# Shaping a minibinder against a Pseudofrankia carrier domain

The starting design is an 81-residue helical minibinder that lays its second and third helices against a carrier domain-containing protein from Pseudofrankia. All the structures and binding outcomes here are computed, and none comes from an experiment.

Target sequence: MRYADELCELLTTEGFVDVDVDLTADEPLLSTGVLDSLELVRLVGALTDRYGVAIAGNDLNFGNFETCSRISLLLERLMARVAADRVAAD

Starting design: MSEEEKKIIEELLEEALRFLEEYGIDPEKYRERLQDFLKDALEIIEEVEDELDLEQIRALASMALAARLARIISRFKKENS

Computed backbone of the complex, before any changes:
């Protein structure tokens, strides 16, 4: 999970979760309420800005955002797609 | 709010209320709160994402709604176990 530790830190430092939460990469975020449901929408915006990816369609689902590990896997797939598109455009 | 966005809210709300009913949860206790939640979600979607089409808006709102429903169901199960 390339980005998992970074995402745990980002969620804590940017105030998406309580600073007193000892957030690990596999901590359930949505079902437990550690991450608020409306904050999830803001998080998608923050990730698109920070990582330069578009999160759209079927990728916008509960399972992809339930843990930092899952978000990391999603970002890895999306960033690989961005890199492939740039190569094709050259 | 556009007519298309009002339709998205209506459709997602009806789906959510049917889902709660299947879990034995009185949907009328949540109707107004879930409608307000969806309005808030769409407002945030438009703030954080530019130039989204309706399918994208629906997908984001649906995901946020699923997260909210998971919380409601979890609380209901704990209170009634």
């Amino acid at each position: 999970m390339r980005y998992a530790d970074e995402l745990c830190e980002l969620l804590t430092t940017e105030g998406f979760v309580d600073v007193d939460v000892d957030l690990t990469a596999d901590e359930p975020l949505l079902s437990t309420g550690v991450l608020d449901s409306l904050e999830l929408v803001r998080l998608v915006g923050a990730l698109t800005d920070r990582y330069g990816v578009a999160i759209a369609g079927n990728d916008l689902n509960f399972g992809n955002f339930e843990t930092c590990s899952r978000i990391s896997l999603l970002l890895e797939r999306l960033m690989a797609r961005v890199a492939a598109d740039r190569v094709a455009a050259d | 709010m556009s007519e298309e966005e009002k339709k998205i809210i209506e459709e997602l709300l009806e789906e959510a209320l049917r889902f709660l009913e299947e879990y034995g949860i009185d949907p009328e206790k949540y109707r107004e709160r879930l409608q307000d939640f969806l309005k808030d979600a769409l407002e945030i979607i438009e703030e954080v994402e530019d130039e989204l089409d309706l399918e994208q808006i629906r997908a984001l709102a649906s995901m946020a709604l699923a997260a909210r429903l998971a919380r409601i169901i979890s609380r209901f199960k704990k209170e009634n176990s």

On the binder's helix 2, Phe37, Asp40, Ile44 and Ile45 cover the target's Leu38 and Val41, while Glu47 forms a salt bridge with target Arg42. On helix 3, Met63 settles among the target's Leu40, Leu60, Asn61 and Phe65, and Ala67 and Arg71 meet the loop running from target Leu30 to Ser37.

All mutations are in the binder. Each mutant is built from the parent, the best design so far, and compared with it.

## Across the two helices

The first mutant has methionine in place of Phe37, alanine in place of Glu47, asparagine in place of Gln56 and isoleucine in place of Arg68. For binding, the set is predicted to be very detrimental, and no reliable bound structure emerges. It removes the salt bridge and shortens the glutamine that hydrogen-bonds to the backbone of target Gly57, but no one mutation can be blamed.

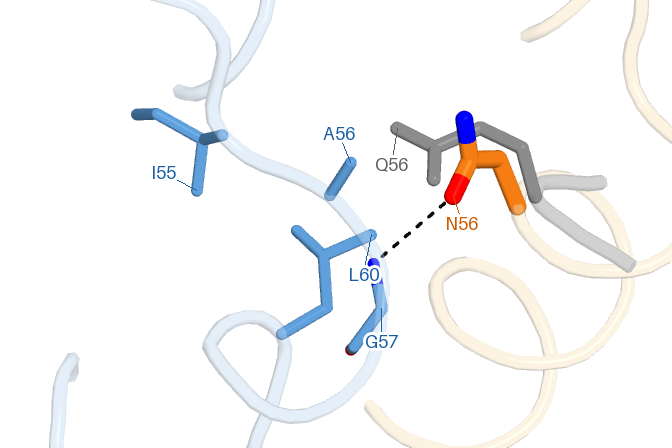
Asparagine in place of Gln56 near target Ile55, Ala56, Gly57 and Leu60, with the old side chain gray, the new one orange and target residues blue. Each close-up shows one of several predicted models, with close polar atoms joined by dashes; some don't hold up in repeat predictions, and the text doesn't count them.

With phenylalanine in place of Met63 and lysine in place of Arg71, predicted binding is about the same as the parent's. The ring keeps methionine's partners and adds target Leu30 and Phe62. Lys71, however, lets go of target Gly33, and binder Gln56, Ala59 and Ala67 each lose contact. The gains and losses may cancel.

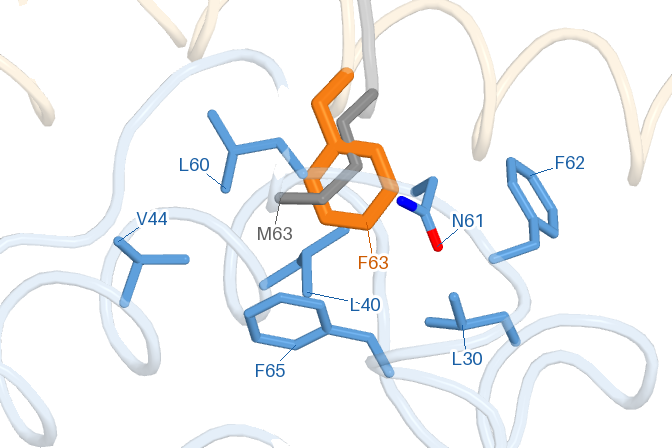
Phenylalanine in place of Met63, among target Leu30, Leu40, Leu60, Phe62 and Phe65.

## Helix 2 over the target's Leu38

Put phenylalanine in place of Asp40 and isoleucine in place of Ala41, and the predicted grip loosens sharply, leaving the binder's placement uncertain. The aspartate rests on target Leu38 and the alanine just grazes it. Two larger side chains may crowd that leucine, however well their greasy character suits it.

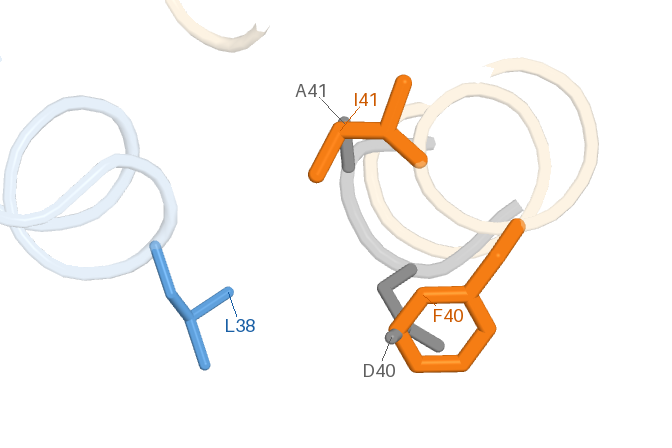
Isoleucine in place of Ala41 and phenylalanine in place of Asp40, beside target Leu38.

For lysine in place of Ile44, the computed verdict is a badly impaired binder. Isoleucine covers the target's Leu38, Val41 and Arg42. Lysine keeps only Val41 and forms a salt bridge with target Glu39, while the bridge from binder Glu47 to target Arg42 disappears. In this setting, the new charge pair apparently cannot repay those losses.

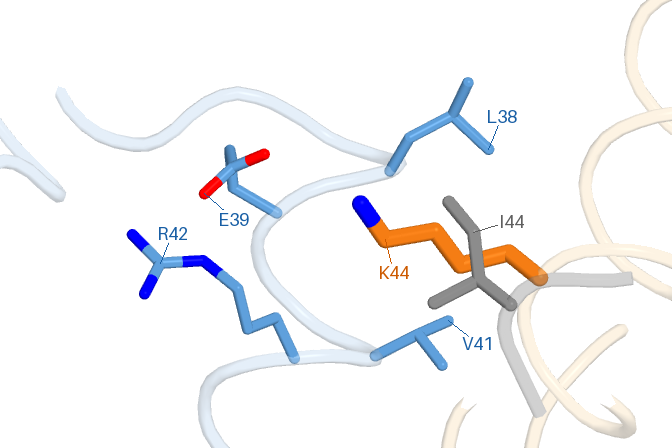
Lysine in place of Ile44, with target Leu38, Glu39, Val41 and Arg42.

Alanine in place of Asp40 roughly matches the parent in predicted binding. It still touches target Leu38, and binder Arg71 picks up target Thr32. The acidic group seems dispensable, and the starting design remains the parent.

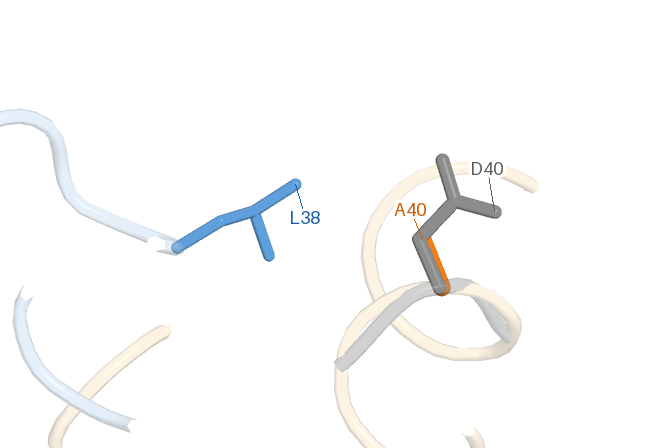
Alanine in place of Asp40, next to target Leu38.

## The target's loop and its Ser37

Serine in place of Ala66, together with tyrosine in place of Arg71, is predicted to benefit binding. Position 66 only brushes target Phe62 either way, but Tyr71 lies across target Thr32 and Gly33, where arginine reaches just the glycine. Binder Met63 also gains target Phe62, while Ala67 slips off target Ser37. A flat ring suits the exposed backbone of a glycine, which makes tyrosine the likelier contributor, though the two mutations are not separated. Both pass into the new parent.

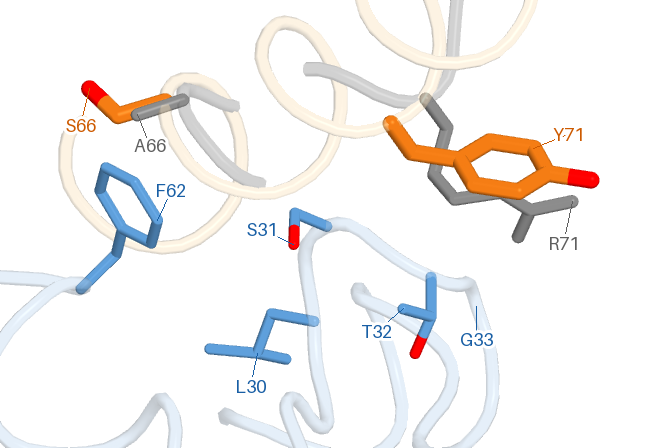
Tyrosine in place of Arg71 and serine in place of Ala66, with target Leu30 through Gly33 and Phe62.

Set against this parent, a mutant with glutamate in place of Phe37 and lysine in place of Asp40 is inferior in predicted binding. Both new residues still touch target Leu38, and Glu37 hydrogen-bonds to target Ser37, but it also sits near the like charge of target Asp36. That repulsion and the missing ring are plausible costs, as are contacts lost with target Val41 and Phe62.

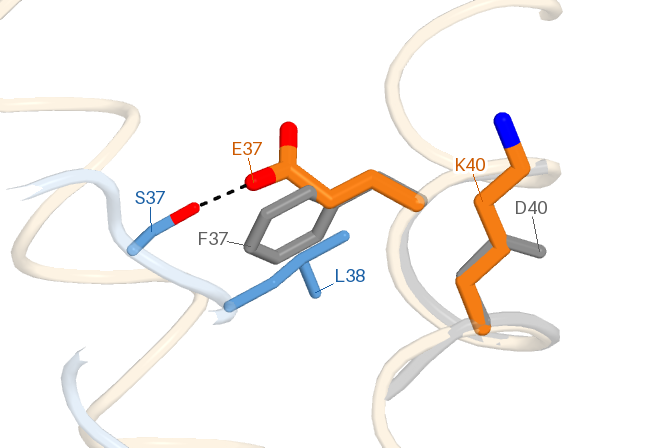
Glutamate in place of Phe37 and lysine in place of Asp40, by target Ser37 and Leu38.

## The face of helix 3

The next mutant carries tryptophan in place of Phe37, methionine in place of Leu60, isoleucine in place of Ser66 and phenylalanine in place of Ala67. Its modelled grip loosens drastically, with no dependable docking arrangement. In the parent, little Ala67 sits right against target Leu30 and Phe62, so a ring there could force the helix away. The other mutations may share the blame.

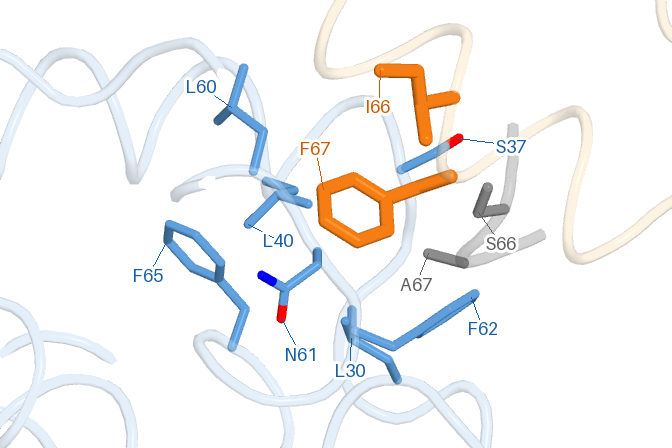
Phenylalanine in place of Ala67 and isoleucine in place of Ser66, near target Leu30, Ser37, Leu40 and Phe62.

Isoleucine in place of Ala67, on its own, is predicted to impair the binder severely, and again no trustworthy complex forms. This isolates the position: the space beside target Leu30 and Phe62 appears to fit a methyl group but not a bulky, branched side chain.

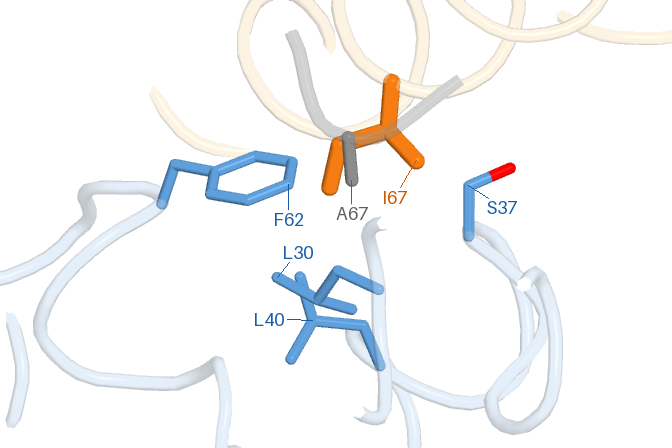
Isoleucine in place of Ala67, facing target Leu30, Ser37, Leu40 and Phe62.

A mutant with tyrosine in place of Met63, methionine in place of Ser66, aspartate in place of Arg68 and asparagine in place of Tyr71 falls far short of the parent in predicted binding. Its position on the target is unresolved. Possible causes include pushing a hydroxyl into the mostly greasy pocket by target Leu40 and Phe65, and removing the ring from target Thr32 and Gly33.

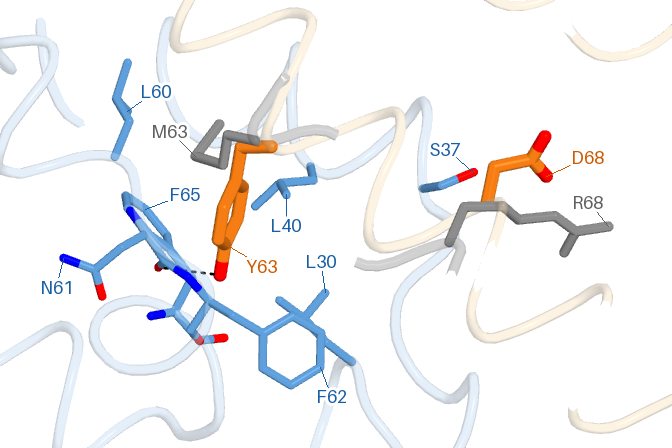
Tyrosine in place of Met63 and aspartate in place of Arg68, with target Ser37, Leu40, Leu60, Phe62 and Phe65.

## Around the rim and the central pocket

Leucine in place of Glu47, alanine in place of Val48, lysine in place of Ala59 and glutamine in place of Tyr71 are together predicted to be highly detrimental. New hydrogen bonds do form, from Lys59 to target Asn58 and from Gln71 to target Ser37 and the backbone of target Leu30. But the salt bridge to target Arg42 goes, along with contacts to target Thr32 and Phe62. Exposed hydrogen bonds compete with water, so they may be poor compensation.

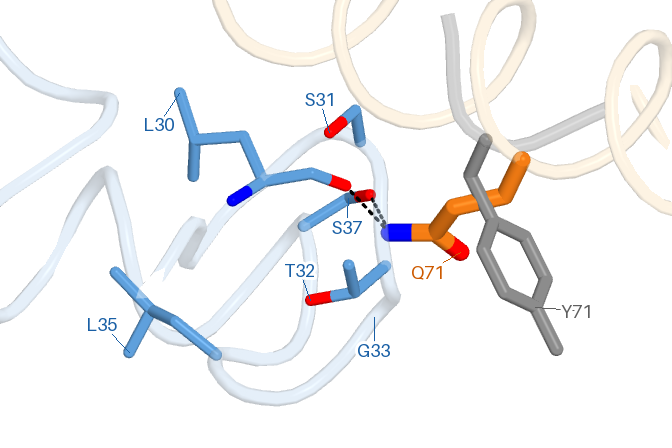
Glutamine in place of Tyr71, along target Leu30 through Gly33, Leu35 and Ser37.

Another mutant combines tyrosine in place of Phe37, lysine in place of Gln56, leucine in place of Met63 and threonine in place of Ala67. Its computed binding is far inferior to the parent's. Tyr37 hydrogen-bonds to target Ser37, Lys56 hardly engages, and neither Leu63 nor Thr67 reaches target Phe62. Binder Asp40 loses target Leu38, and Arg68 loses its backbone hydrogen bond to target Ser37. Threonine is branched like isoleucine, so crowding at 67 is a reasonable suspect.

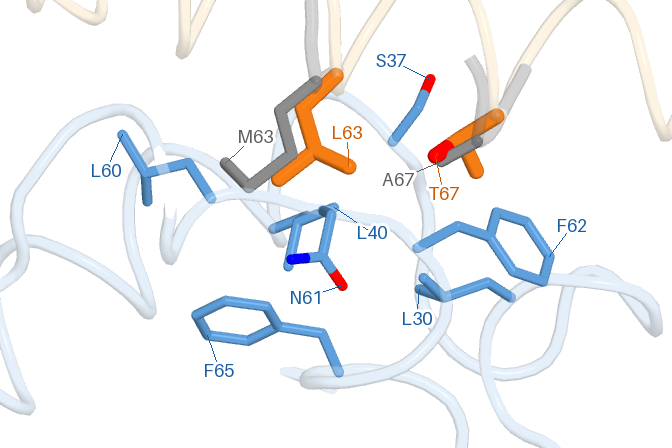
Leucine in place of Met63 and threonine in place of Ala67, among target Leu30, Ser37, Leu40, Phe62 and Phe65.

With valine in place of Ala64 and glutamine in place of Tyr71, the predicted grip loosens. Valine presses on target Ser37, Leu38 and Leu40, where alanine makes only glancing contact. Gln71 again hydrogen-bonds to the loop and leaves target Thr32, and binder Met63 again loses target Phe62. Either the added bulk or the missing ring could be responsible.

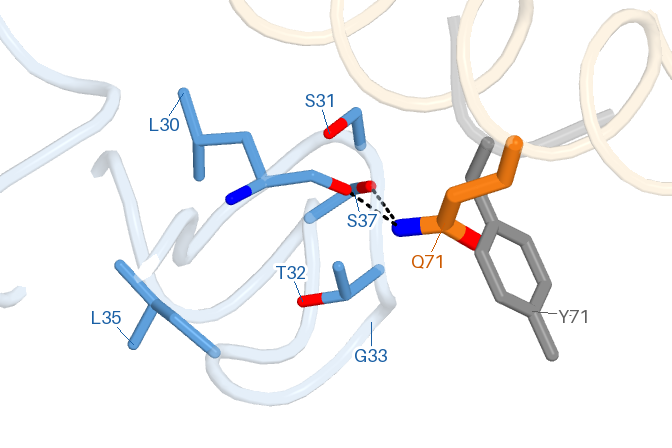
Glutamine in place of Tyr71, beside target Leu30, Ser31, Gly33 and Ser37.

For phenylalanine in place of Tyr71, the computed verdict is an equivalent binder. It covers target Thr32 and Gly33 just as tyrosine does, suggesting that the ring matters and the hydroxyl adds little. The parent keeps its tyrosine.

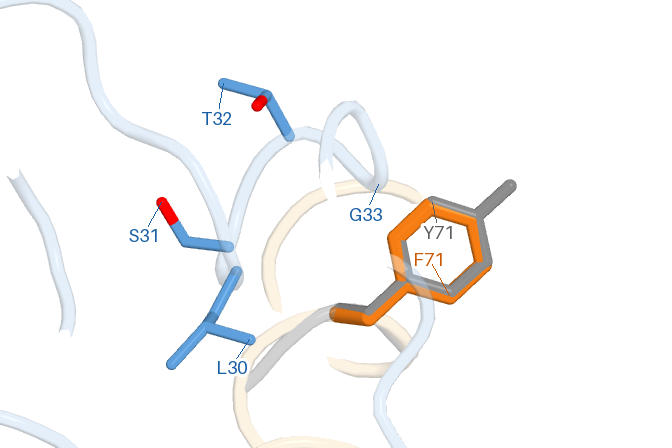
Phenylalanine in place of Tyr71, over target Leu30, Ser31, Thr32 and Gly33.

Isoleucine in place of Phe37, leucine in place of Glu47, glutamine in place of Glu49 and tyrosine in place of Leu60 give a mutant predicted to underperform the parent badly, without a credible bound structure. The salt-bridge partner of target Arg42 is gone, and a large ring must fit where the binder's Leu60 meets the target's Leu60. Their separate effects are unknown.

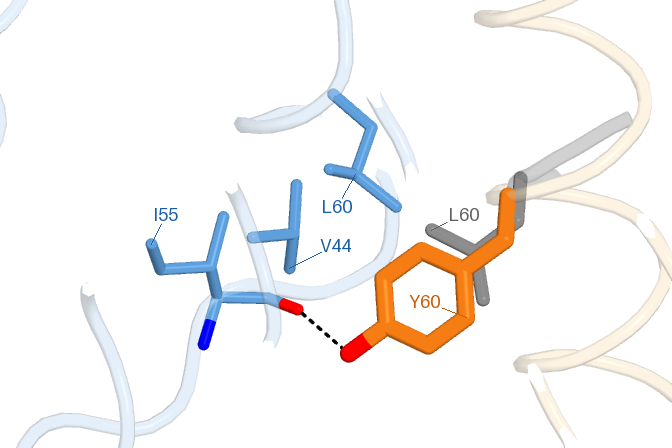
Tyrosine in place of Leu60, near target Val44, Ile55 and Leu60.

## The core of helix 3 and the end of helix 2

Proline in place of both Leu60 and Ala67 is predicted to be very harmful to binding, and the model cannot place the binder with confidence. Proline lacks the backbone NH that a helix relies on, so two of them probably distort the stretch facing target Leu60, Leu30 and Phe62.

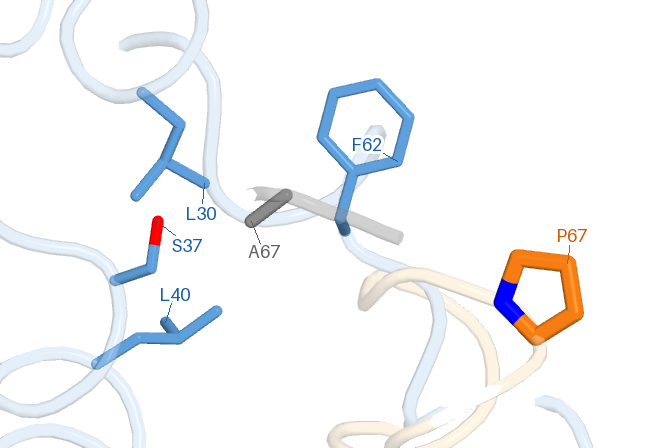
Proline in place of Ala67, laid onto the parent's pose, with target Leu30, Ser37, Leu40 and Phe62.

Set against the parent, leucine in place of Met63 alone is superior in predicted binding. It keeps target Leu40, Leu60, Asn61 and Phe65 but gives up Phe62, and binder Ala67 shifts from target Phe62 to Ser37. These contacts do not explain the gain, though leucine's lower flexibility may make it cheaper to fix in the pocket. The earlier mutant containing Leu63 therefore probably suffered from its other mutations. Leu63 joins the parent.

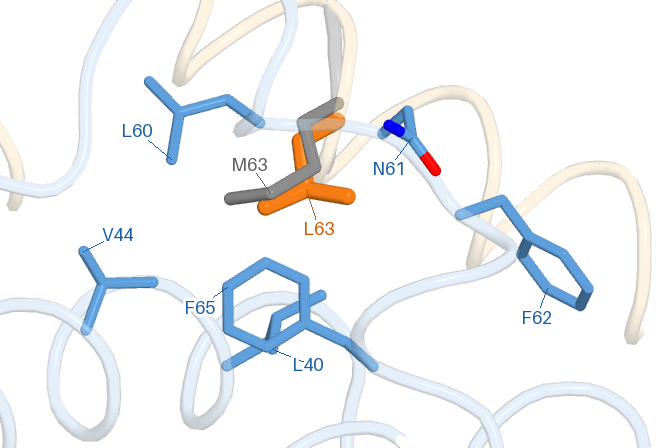
Leucine in place of Met63, among target Leu40, Val44, Leu60, Asn61, Phe62 and Phe65.

With alanine in place of Asp40, lysine in place of Ile44, phenylalanine in place of Glu49 and threonine in place of Ile57, the predicted grip tightens. Phe49, in the loop after helix 2, lies on target Val44 and Gly45, which the glutamate does not steadily touch. Binder Val48 settles onto target Val41 and Arg42, and Gln56 onto target Ala56. Ala40 stays on target Leu38, and position 57 remains out of contact.

Lys44 again pairs with target Glu39, close to the like charge of target Arg42, and binder Glu47 again loses its bridge. Since this lysine alone did so poorly in the starting design, the new hydrophobic contacts may be offsetting it, but no mutant isolates the cause. All four mutations are kept.

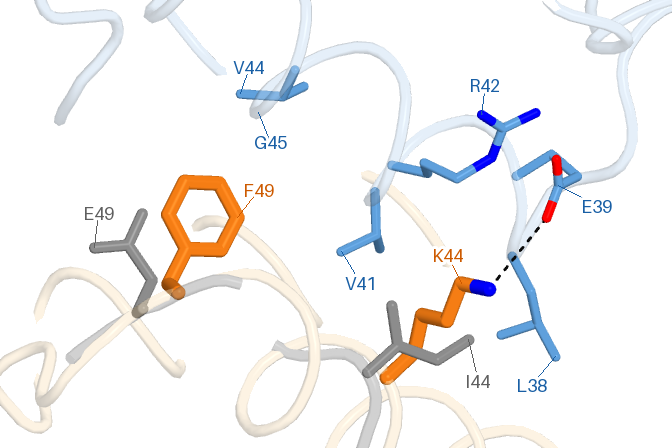
Lysine in place of Ile44 and phenylalanine in place of Glu49, with target Glu39, Val41, Arg42, Val44 and Gly45.

## The whole interface

That last mutant is the best design overall, with a confidently modelled interface and far better predicted binding than the start. It carries Ala40, Lys44, Phe49, Thr57, Leu63, Ser66 and Tyr71.

Final design: MSEEEKKIIEELLEEALRFLEEYGIDPEKYRERLQDFLKAALEKIEEVFDELDLEQTRALASLALSARLAYIISRFKKENS

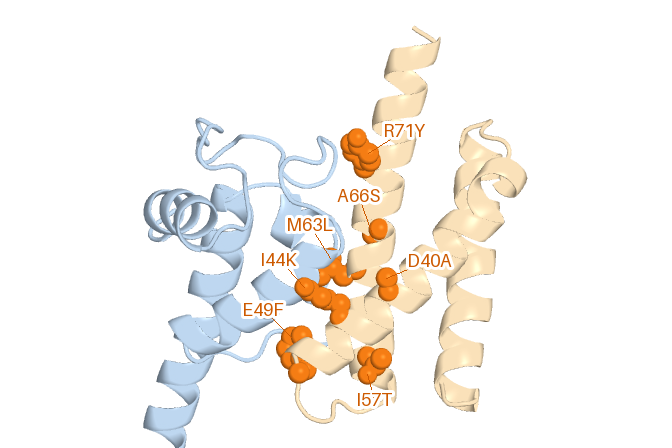
The final complex, with the target pale blue, the binder pale orange and the side chains that differ from the start as orange spheres.

The predictions favor a closely fitted, mostly hydrophobic face. On binder helix 3, that means leucine at 63 for the pocket lined by target Leu40, Leu60 and Phe65, alanine at 67 against target Leu30, and an aromatic ring at 71 over target Thr32 and Gly33. Further along the interface, the best design uses Phe37 and Ala40 on target Leu38, Ile45 and Val48 on target Val41, and Phe49 and Leu60 on target Val44. Every mutant replacing binder Phe37 or Leu60 scores a predicted loss, though always alongside other mutations.

The predictions argue against bulk at binder position 67 and, less directly, against enlarging 40 and 41 together, putting proline in helix 3 or placing an acid near target Asp36. They also discourage trading hydrophobic cover for a salt bridge or hydrogen bond: lysine at 44 is favored only in company, in a design that adds packing nearby.